A lone tryptophan sits on a helix among several arginines in the FAD assembly factor SdhE from Burkholderiales. Just beyond it, the chain runs through a short loop and enters a second helix bearing leucines and acidic side chains. This surface is the target for a helical minibinder of 87 residues.

Target sequence: MDDRTPLDERELARLRWRCRRGLLENDLFIERFFARHGDTLTVRQARGLAALMDLADNDLLDLLLRRREPEGALATPEVLEVLALLRTPNPHDNPPTATTSKDSP

Starting binder sequence: SAEEKRAEIERRLRELRRAADDLQRFLDSAGLPRNSPELRRKAARERQGRPEGSLTADFIKYLEPDEFDAIIAELRKYIATLERQLQ

This is the structural model for those sequences.
């Protein structure tokens, strides 16, 4: 299967559910990503996302908030690609935080 | 704001609780072994009768009935995690 092939509907649904195991702040980033990119989510992007979902919630949040960058085995092309998409904020606002999340696409 | 976060969590809890309850009611009302072919057919009929886009409909569409006990357990665990964020 080509890495650029979109996920089928079943694989997309299972991936979305798997990603809902996080802290609300993480879930808001992830839901924004799926709302923007779910229809075109590729096998390569899914692999990168799955690697990020193996992280503890606080480690993932640090990456999403740009407090840290991927290192070592995590710093793969597919992780970097999907992390950049996850990090894309809505215009005008700060990334979601523990206390405030006003803007959702 | 804290009020917006609370409202969002409560909205998610309603959806998750409904899904857990729906799946549990389906299993209880069927009264069939989890691996039975009859349960699979009953789940397929249940899927056809539900509106598209609900969390329950997605679970019934994409998962096998022998996964439902585990999904209910994971839903309840996730519900508890979200409830703690309200405190």
């Amino acid at each position: 299967m080509d890495d650029r092939t979109p996920l089928d509907e079943r694989e997309l649904a299972r991936l979305r559910w798997r990603c809902r195991r996080g802290l609300l702040e993480n879930d808001l980033f992830i839901e924004r990503f799926f709302a923007r990119h779910g229809d075109t989510l590729t096998v390569r992007q899914a692999r990168g996302l799955a690697a990020l979902m193996d992280l503890a919630d606080n480690d993932l949040l640090d990456l999403l908030l740009r407090r840290r960058e991927p290192e070592g085995a995590l710093a793969t092309p597919e992780v970097l690609e999907v992390l950049a998409l996850l990090r894309t904020p809505n215009p005008h606002d700060n990334p979601p935080t523990a206390t405030t999340s006003k803007d959702s696409p | 704001s804290a009020e917006e976060k609370r409202a969002e969590i409560e909205r998610r809890l309603r959806e998750l609780r409904r899904a857990a309850d729906d799946l549990q009611r389906f299993l209880d009302s069927a009264g069939l072994p989890r691996n039975s072919p009859e349960l699979r057919r009953k789940a397929a009929r249940e899927r056809q009768g539900r509106p598209e886009g609900s969390l329950t409909a997605d679970f019934i569409k994409y998962l096998e009935p022998d996964e439902f006990d585990a999904i209910i357990a994971e839903l309840r665990k996730y519900i508890a995690t979200l409830e703690r964020q309200l405190q």

All structures here are computed, and each gain or loss in binding is a prediction model's judgment of the interface, not a measurement.

At the start, binder helix 1 lies against target Leu24, helix 3 meets the target helix carrying Trp17, and helix 4 runs from target Arg14 to the loop at Arg20 to Leu23. Each design makes one change to the template, meaning the best binder so far.

Glu74Gln removes the charge from a helix 4 residue that only grazes target Trp17. The design is predicted to bind far worse, and the template stays. No reliable pose emerges. So slight a contact does not explain the loss, but the negative charge may help the binder sit against an arginine-rich surface.

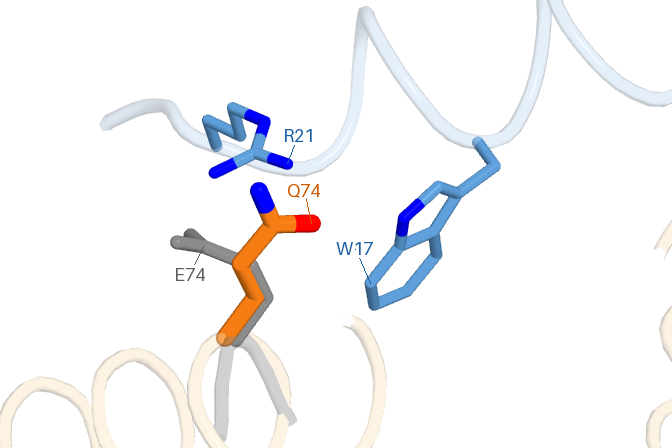
Glu74Gln is laid onto the template's pose, with the old side chain in gray, the new one in orange, and target Trp17 and Arg21 in blue. Here and below, any dashes link polar atoms that lie close in one sampled model; the text follows the consensus of the predictions, so the two can differ.

Lys5Leu replaces a helix 1 lysine that rests against target Leu24 and forms a salt bridge with target Glu25. It ranks lower and cannot be placed on the target with confidence. Leucine offers a nonpolar surface, but probably cannot replace lysine's combination of a flexible stem and a charged tip.

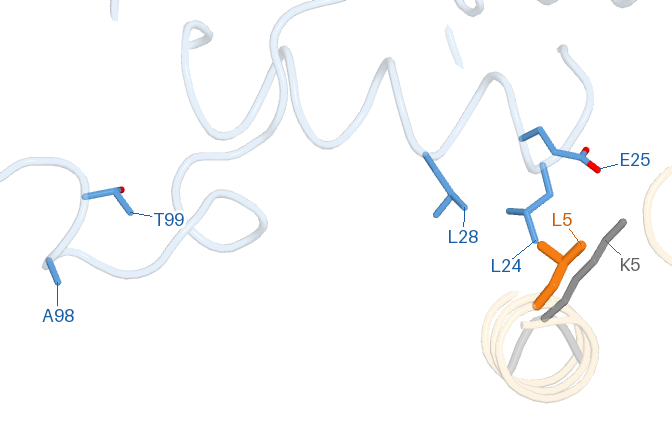
Lys5Leu is shown with target Leu24, Glu25 and Leu28.

One turn along, Glu8Ile alters another residue that touches target Leu24. The result is a predicted loss, with no dependable pose to inspect. This position may suit a slender, polar side chain that can lean on the leucine while keeping its end in water.

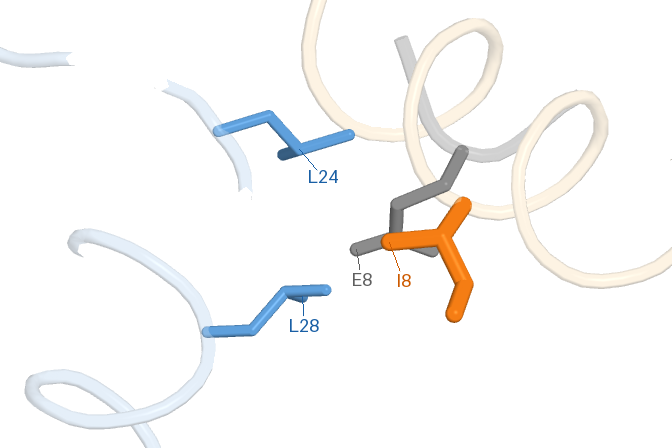
Glu8Ile appears beside target Leu24 and Leu28.

Leu16Asp puts an acid in place of a helix 1 leucine that scarcely reaches target Trp17. This design is expected to be a stronger binder and becomes the template. Asp16 forms a salt bridge with target Arg20, while binder Tyr62 and Leu63 gain contact with Trp17 and binder Leu75 loses it. The likely benefit is that an underused nonpolar side chain gives way to one that complements a nearby charge.

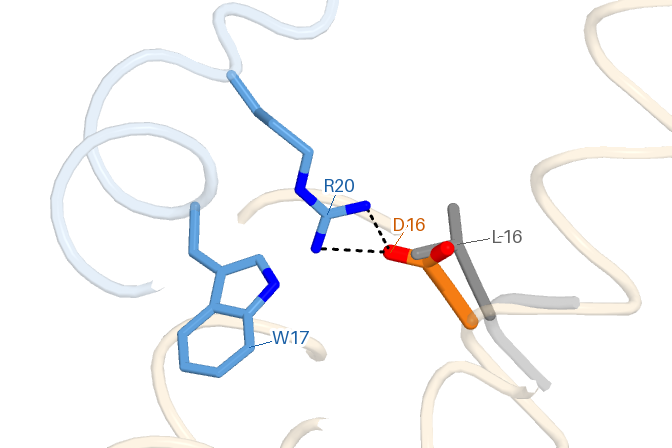
Leu16Asp is shown with target Trp17 and Arg20.

Glu8Tyr exchanges the glutamate lying against target Leu24 for an aromatic ring. It comes out far behind in the prediction, and its placement is uncertain. Both isoleucine and tyrosine remove the charge and add nonpolar bulk, so either feature could be responsible.

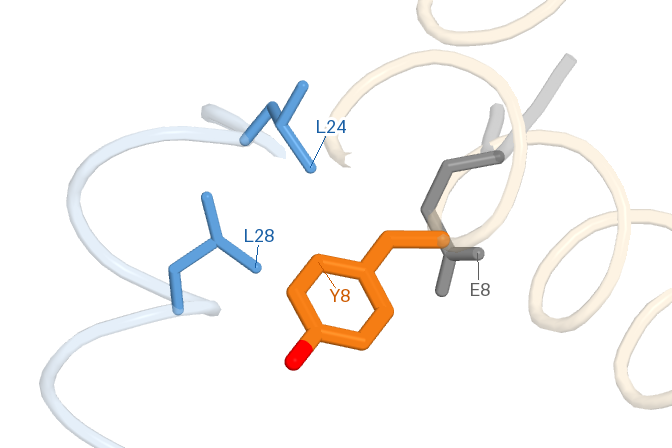
Glu8Tyr is drawn near target Leu24 and Leu28.

Glu67Arg reverses the charge of a helix 4 residue that forms salt bridges with target Arg10 and Arg14 in the template. A large predicted loss follows, and the model finds no convincing complex. An arginine here would presumably repel the two side chains that the glutamate attracts.

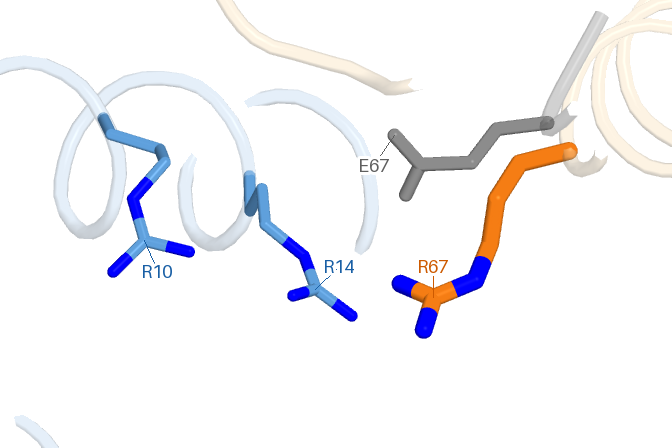
Glu67Arg is shown with target Arg10 and Arg14.

On helix 3, Lys61His changes the salt bridge partner of target Glu9. The design is predicted to bind worse. Histidine makes no lasting contact with the target, probably because it is shorter and mostly uncharged. The packing also shifts: target Trp17 trades binder Tyr62 and Leu63 for Ile71, Leu75 and Tyr78, and Tyr78 leaves target Gly22.

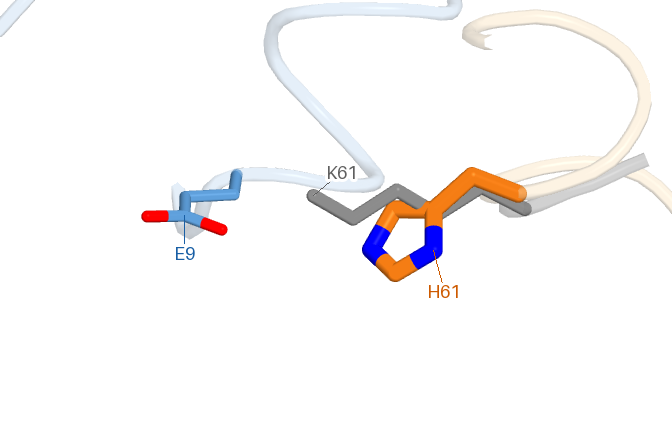
Lys61His appears with target Glu9.

Ile9Thr places a smaller, more polar side chain where helix 1 presses on target Leu24. It ranks far lower and yields no trustworthy pose. Threonine keeps the branching of isoleucine, which suggests that the missing nonpolar surface is what matters.

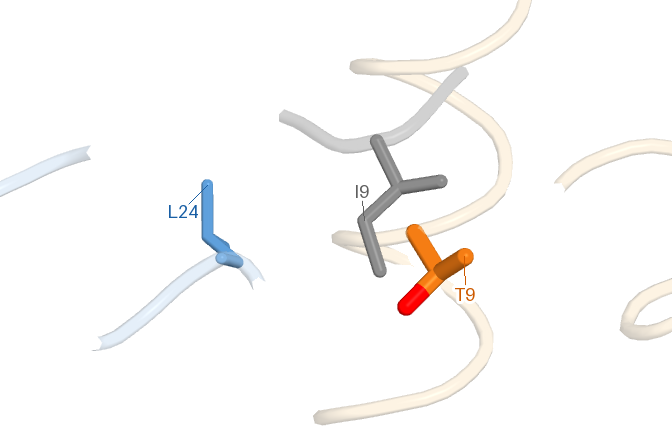
Ile9Thr is laid onto the template's pose beside target Leu24.

Tyr78Ile replaces a helix 4 tyrosine that lies along target Arg20, Arg21 and Gly22 and hydrogen bonds to target Asp27. The predicted gain is large, and this design, which retains Asp16, becomes the template. Ile78 touches target Trp17 as well as Arg20 and Arg21. Binder Ile71, Glu74 and Leu75 also close against Trp17, while Tyr62 loses contact with it. The compact side chain seems to let helix 4 settle onto the tryptophan, a fit apparently worth more than the lost hydrogen bond.

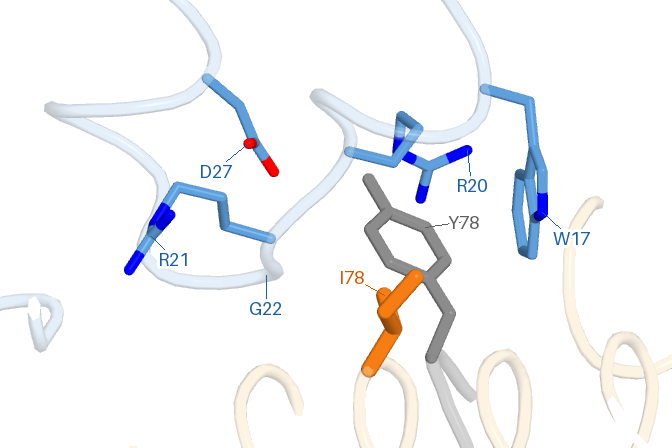
Tyr78Ile is shown among target Trp17, Arg20, Arg21, Gly22 and Asp27.

Ile78Gln puts an amide at the same position, where isoleucine now meets target Trp17, Arg20 and Arg21. The design is expected to be a weaker binder. Yet glutamine keeps those neighbors, adds target Gly22, and hydrogen bonds to both the backbone and the side chain of Arg20. Extra contacts need not help: the cost of drawing a polar group out of water may exceed what its new bonds repay.

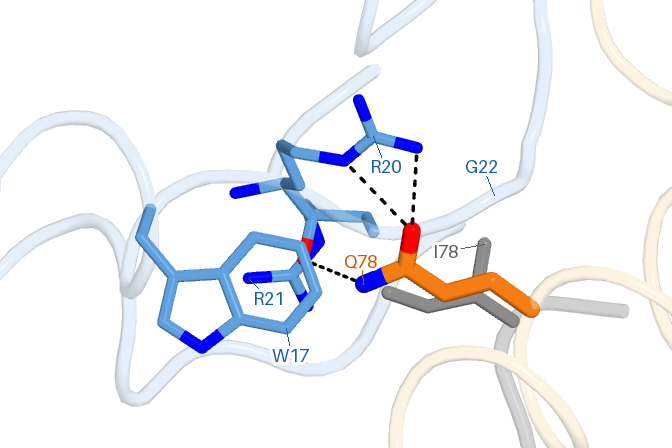
Ile78Gln is drawn with target Trp17, Arg20, Arg21 and Gly22.

Near the end of helix 4, Gln85Trp changes a residue that touches target Leu23 and hydrogen bonds to the backbone of target Gly22 and Leu24. Predicted binding is far worse, with no well-defined pose. Glutamine can both donate and accept hydrogen bonds, and a bulky indole probably cannot reproduce its fit against the backbone.

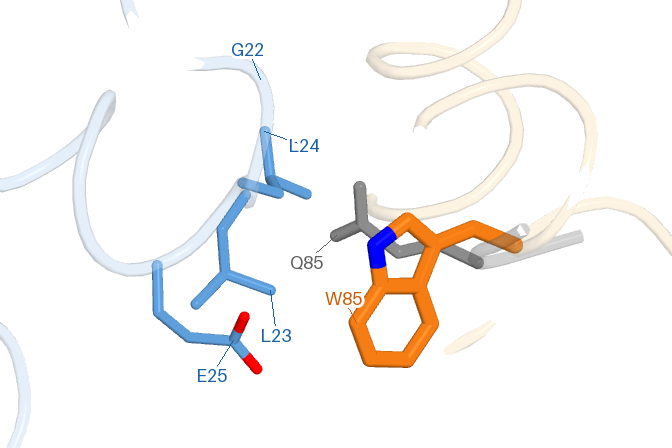
Gln85Trp is laid onto the template's pose near target Gly22, Leu23, Leu24 and Glu25.

Leu39Ala trims a helix 2 residue that has no consistent contact with the target. The design ranks lower. Alanine makes no such contact either, so the interface offers no explanation, though the leucine may help support the binder's own fold.

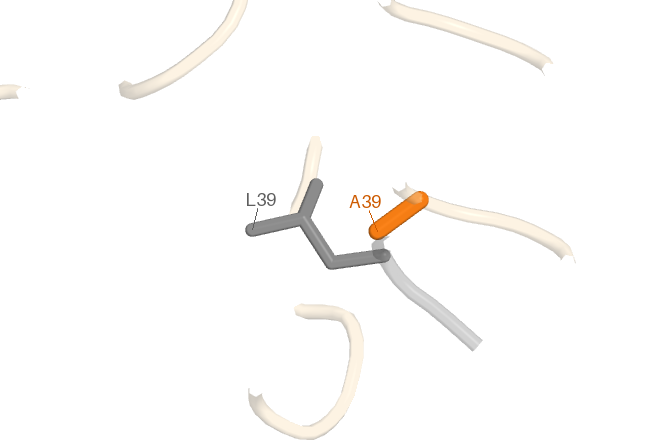
Leu39Ala is shown with the template laid onto the new pose and no target residue close enough to draw.

Ile78Asn substitutes a short polar side chain for the isoleucine against target Trp17, Arg20 and Arg21. It brings a large predicted loss. Asparagine touches only target Arg21 and Gly22, and binder Glu74 and Leu75 both lose Trp17. Taken with tyrosine and glutamine, this suggests that position 78 is best filled by something both compact and nonpolar.

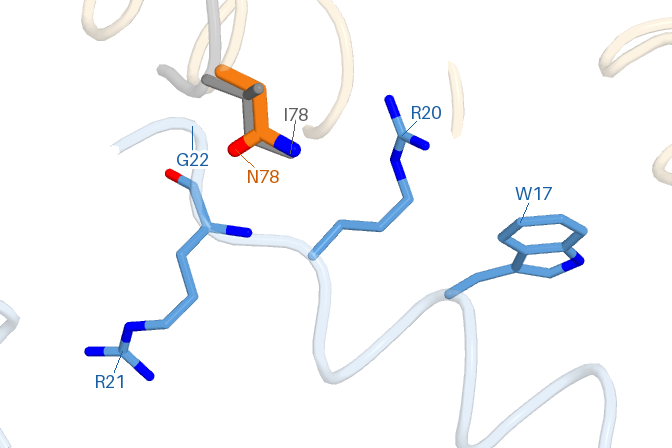
Ile78Asn appears with target Trp17, Arg20, Arg21 and Gly22.

Lys5Phe changes a lysine that, in the current template, touches target Leu24 without a steady salt bridge. The design comes out behind in the prediction. Phenylalanine also touches Leu24, so the contacts do not account for the difference. As with leucine, the cost may lie in losing flexibility or a positive charge in the vicinity of target Glu25.

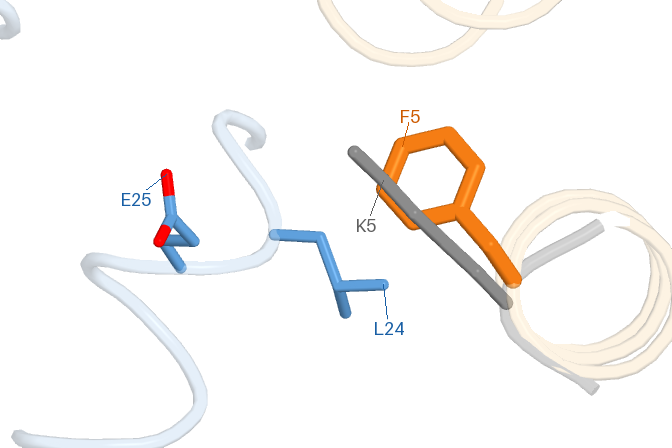
Lys5Phe is shown beside target Leu24 and Glu25.

Ile9Phe enlarges the helix 1 isoleucine that rests on target Leu24. It is expected to be a far weaker binder, and the model cannot position it reliably. Since a smaller polar residue and a larger nonpolar one both fare poorly, this position probably calls for a close match of shape as well as a nonpolar surface.

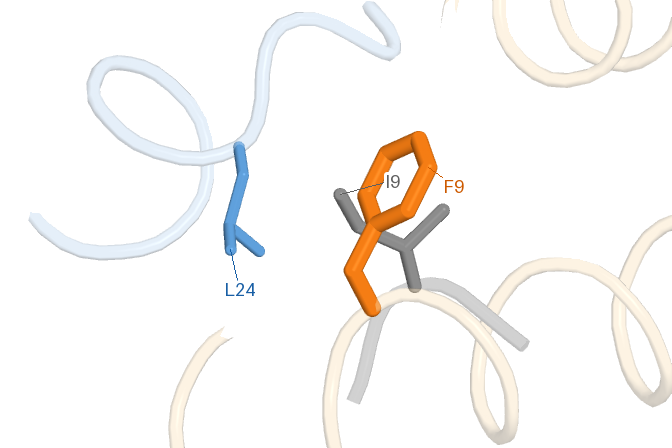
Ile9Phe is laid onto the template's pose next to target Leu24.

Glu74Tyr replaces a glutamate that now lies against target Trp17. The design is predicted to bind worse. Tyrosine keeps that contact, reaches target Arg18, and hydrogen bonds to the backbone of Arg18 and Arg20, but binder Ile78 loses target Trp17 and Arg21. The ring may disturb its neighbor's packing, and like glutamine it removes a negative charge from beside a basic patch.

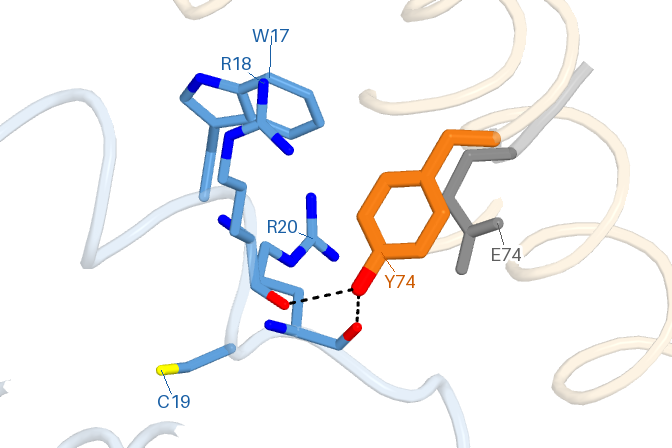
Glu74Tyr is drawn with target Trp17, Arg18, Cys19 and Arg20.

Phe59Leu reduces the size of a helix 3 residue in contact with target Trp17. The design ranks higher and becomes the template, carrying Asp16 and Ile78 with it. Leucine still touches Trp17, binder Glu15 gains a salt bridge with target Arg20, and binder Tyr62 gains a backbone hydrogen bond with target Arg14. A smaller side chain may allow the surrounding surfaces to fit more closely.

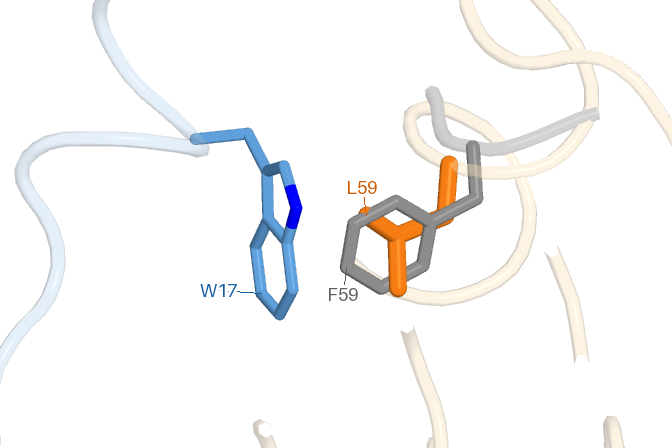
Phe59Leu is shown with target Trp17.

In the loop after helix 3, Leu63Met alters a residue that lies against target Arg14 and Trp17. Predicted binding is essentially unchanged, so the template keeps leucine. Methionine touches the same residues, suggesting that either medium-sized nonpolar side chain can fill the space.

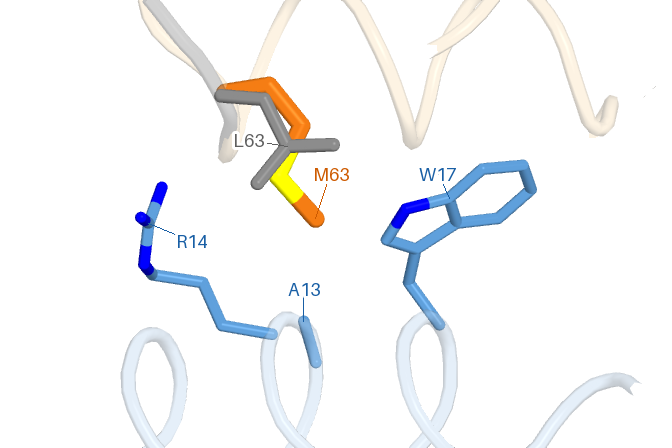
Leu63Met appears with target Ala13, Arg14 and Trp17.

The best design overall is Leu16Asp/Phe59Leu/Tyr78Ile, which is predicted to bind far better than the start and has a confidently modelled interface.

Final binder sequence: SAEEKRAEIERRLREDRRAADDLQRFLDSAGLPRNSPELRRKAARERQGRPEGSLTADLIKYLEPDEFDAIIAELRKIIATLERQLQ

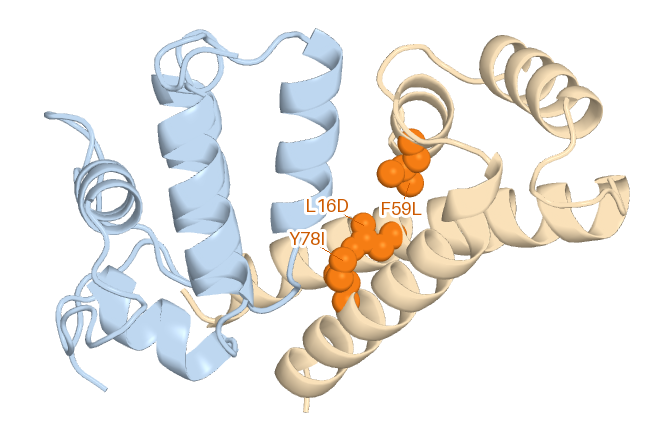
The final complex is shown with the target in pale blue, the binder in pale orange, and the side chains of Leu16Asp/Phe59Leu/Tyr78Ile as orange spheres.

The predictions favor a binder that surrounds target Trp17 with medium-sized aliphatic side chains: Leu59, Leu63 (or methionine), Ile71, Leu75 and Ile78. The aromatic residues tried at 59 and 78 rank lower, as do amides at 78, even when they add hydrogen bonds. Around target Leu24, the predictions favor a closely fitting Ile9, flexible and charged Lys5 and Glu8, and Gln85 to hydrogen bond with the target backbone.

They also favor complementary charges around these patches, with binder Glu15 and Asp16 facing target Arg20, Glu67 facing target Arg14, Lys61 facing target Glu9, and Glu74 kept acidic beside the tryptophan. The changes to avoid, by the same predictions, are charge reversal at 67, aromatic bulk at 5, 8, 9, 74 or 85, a small polar residue at 9 or 78, and trimming Leu39 away from the interface.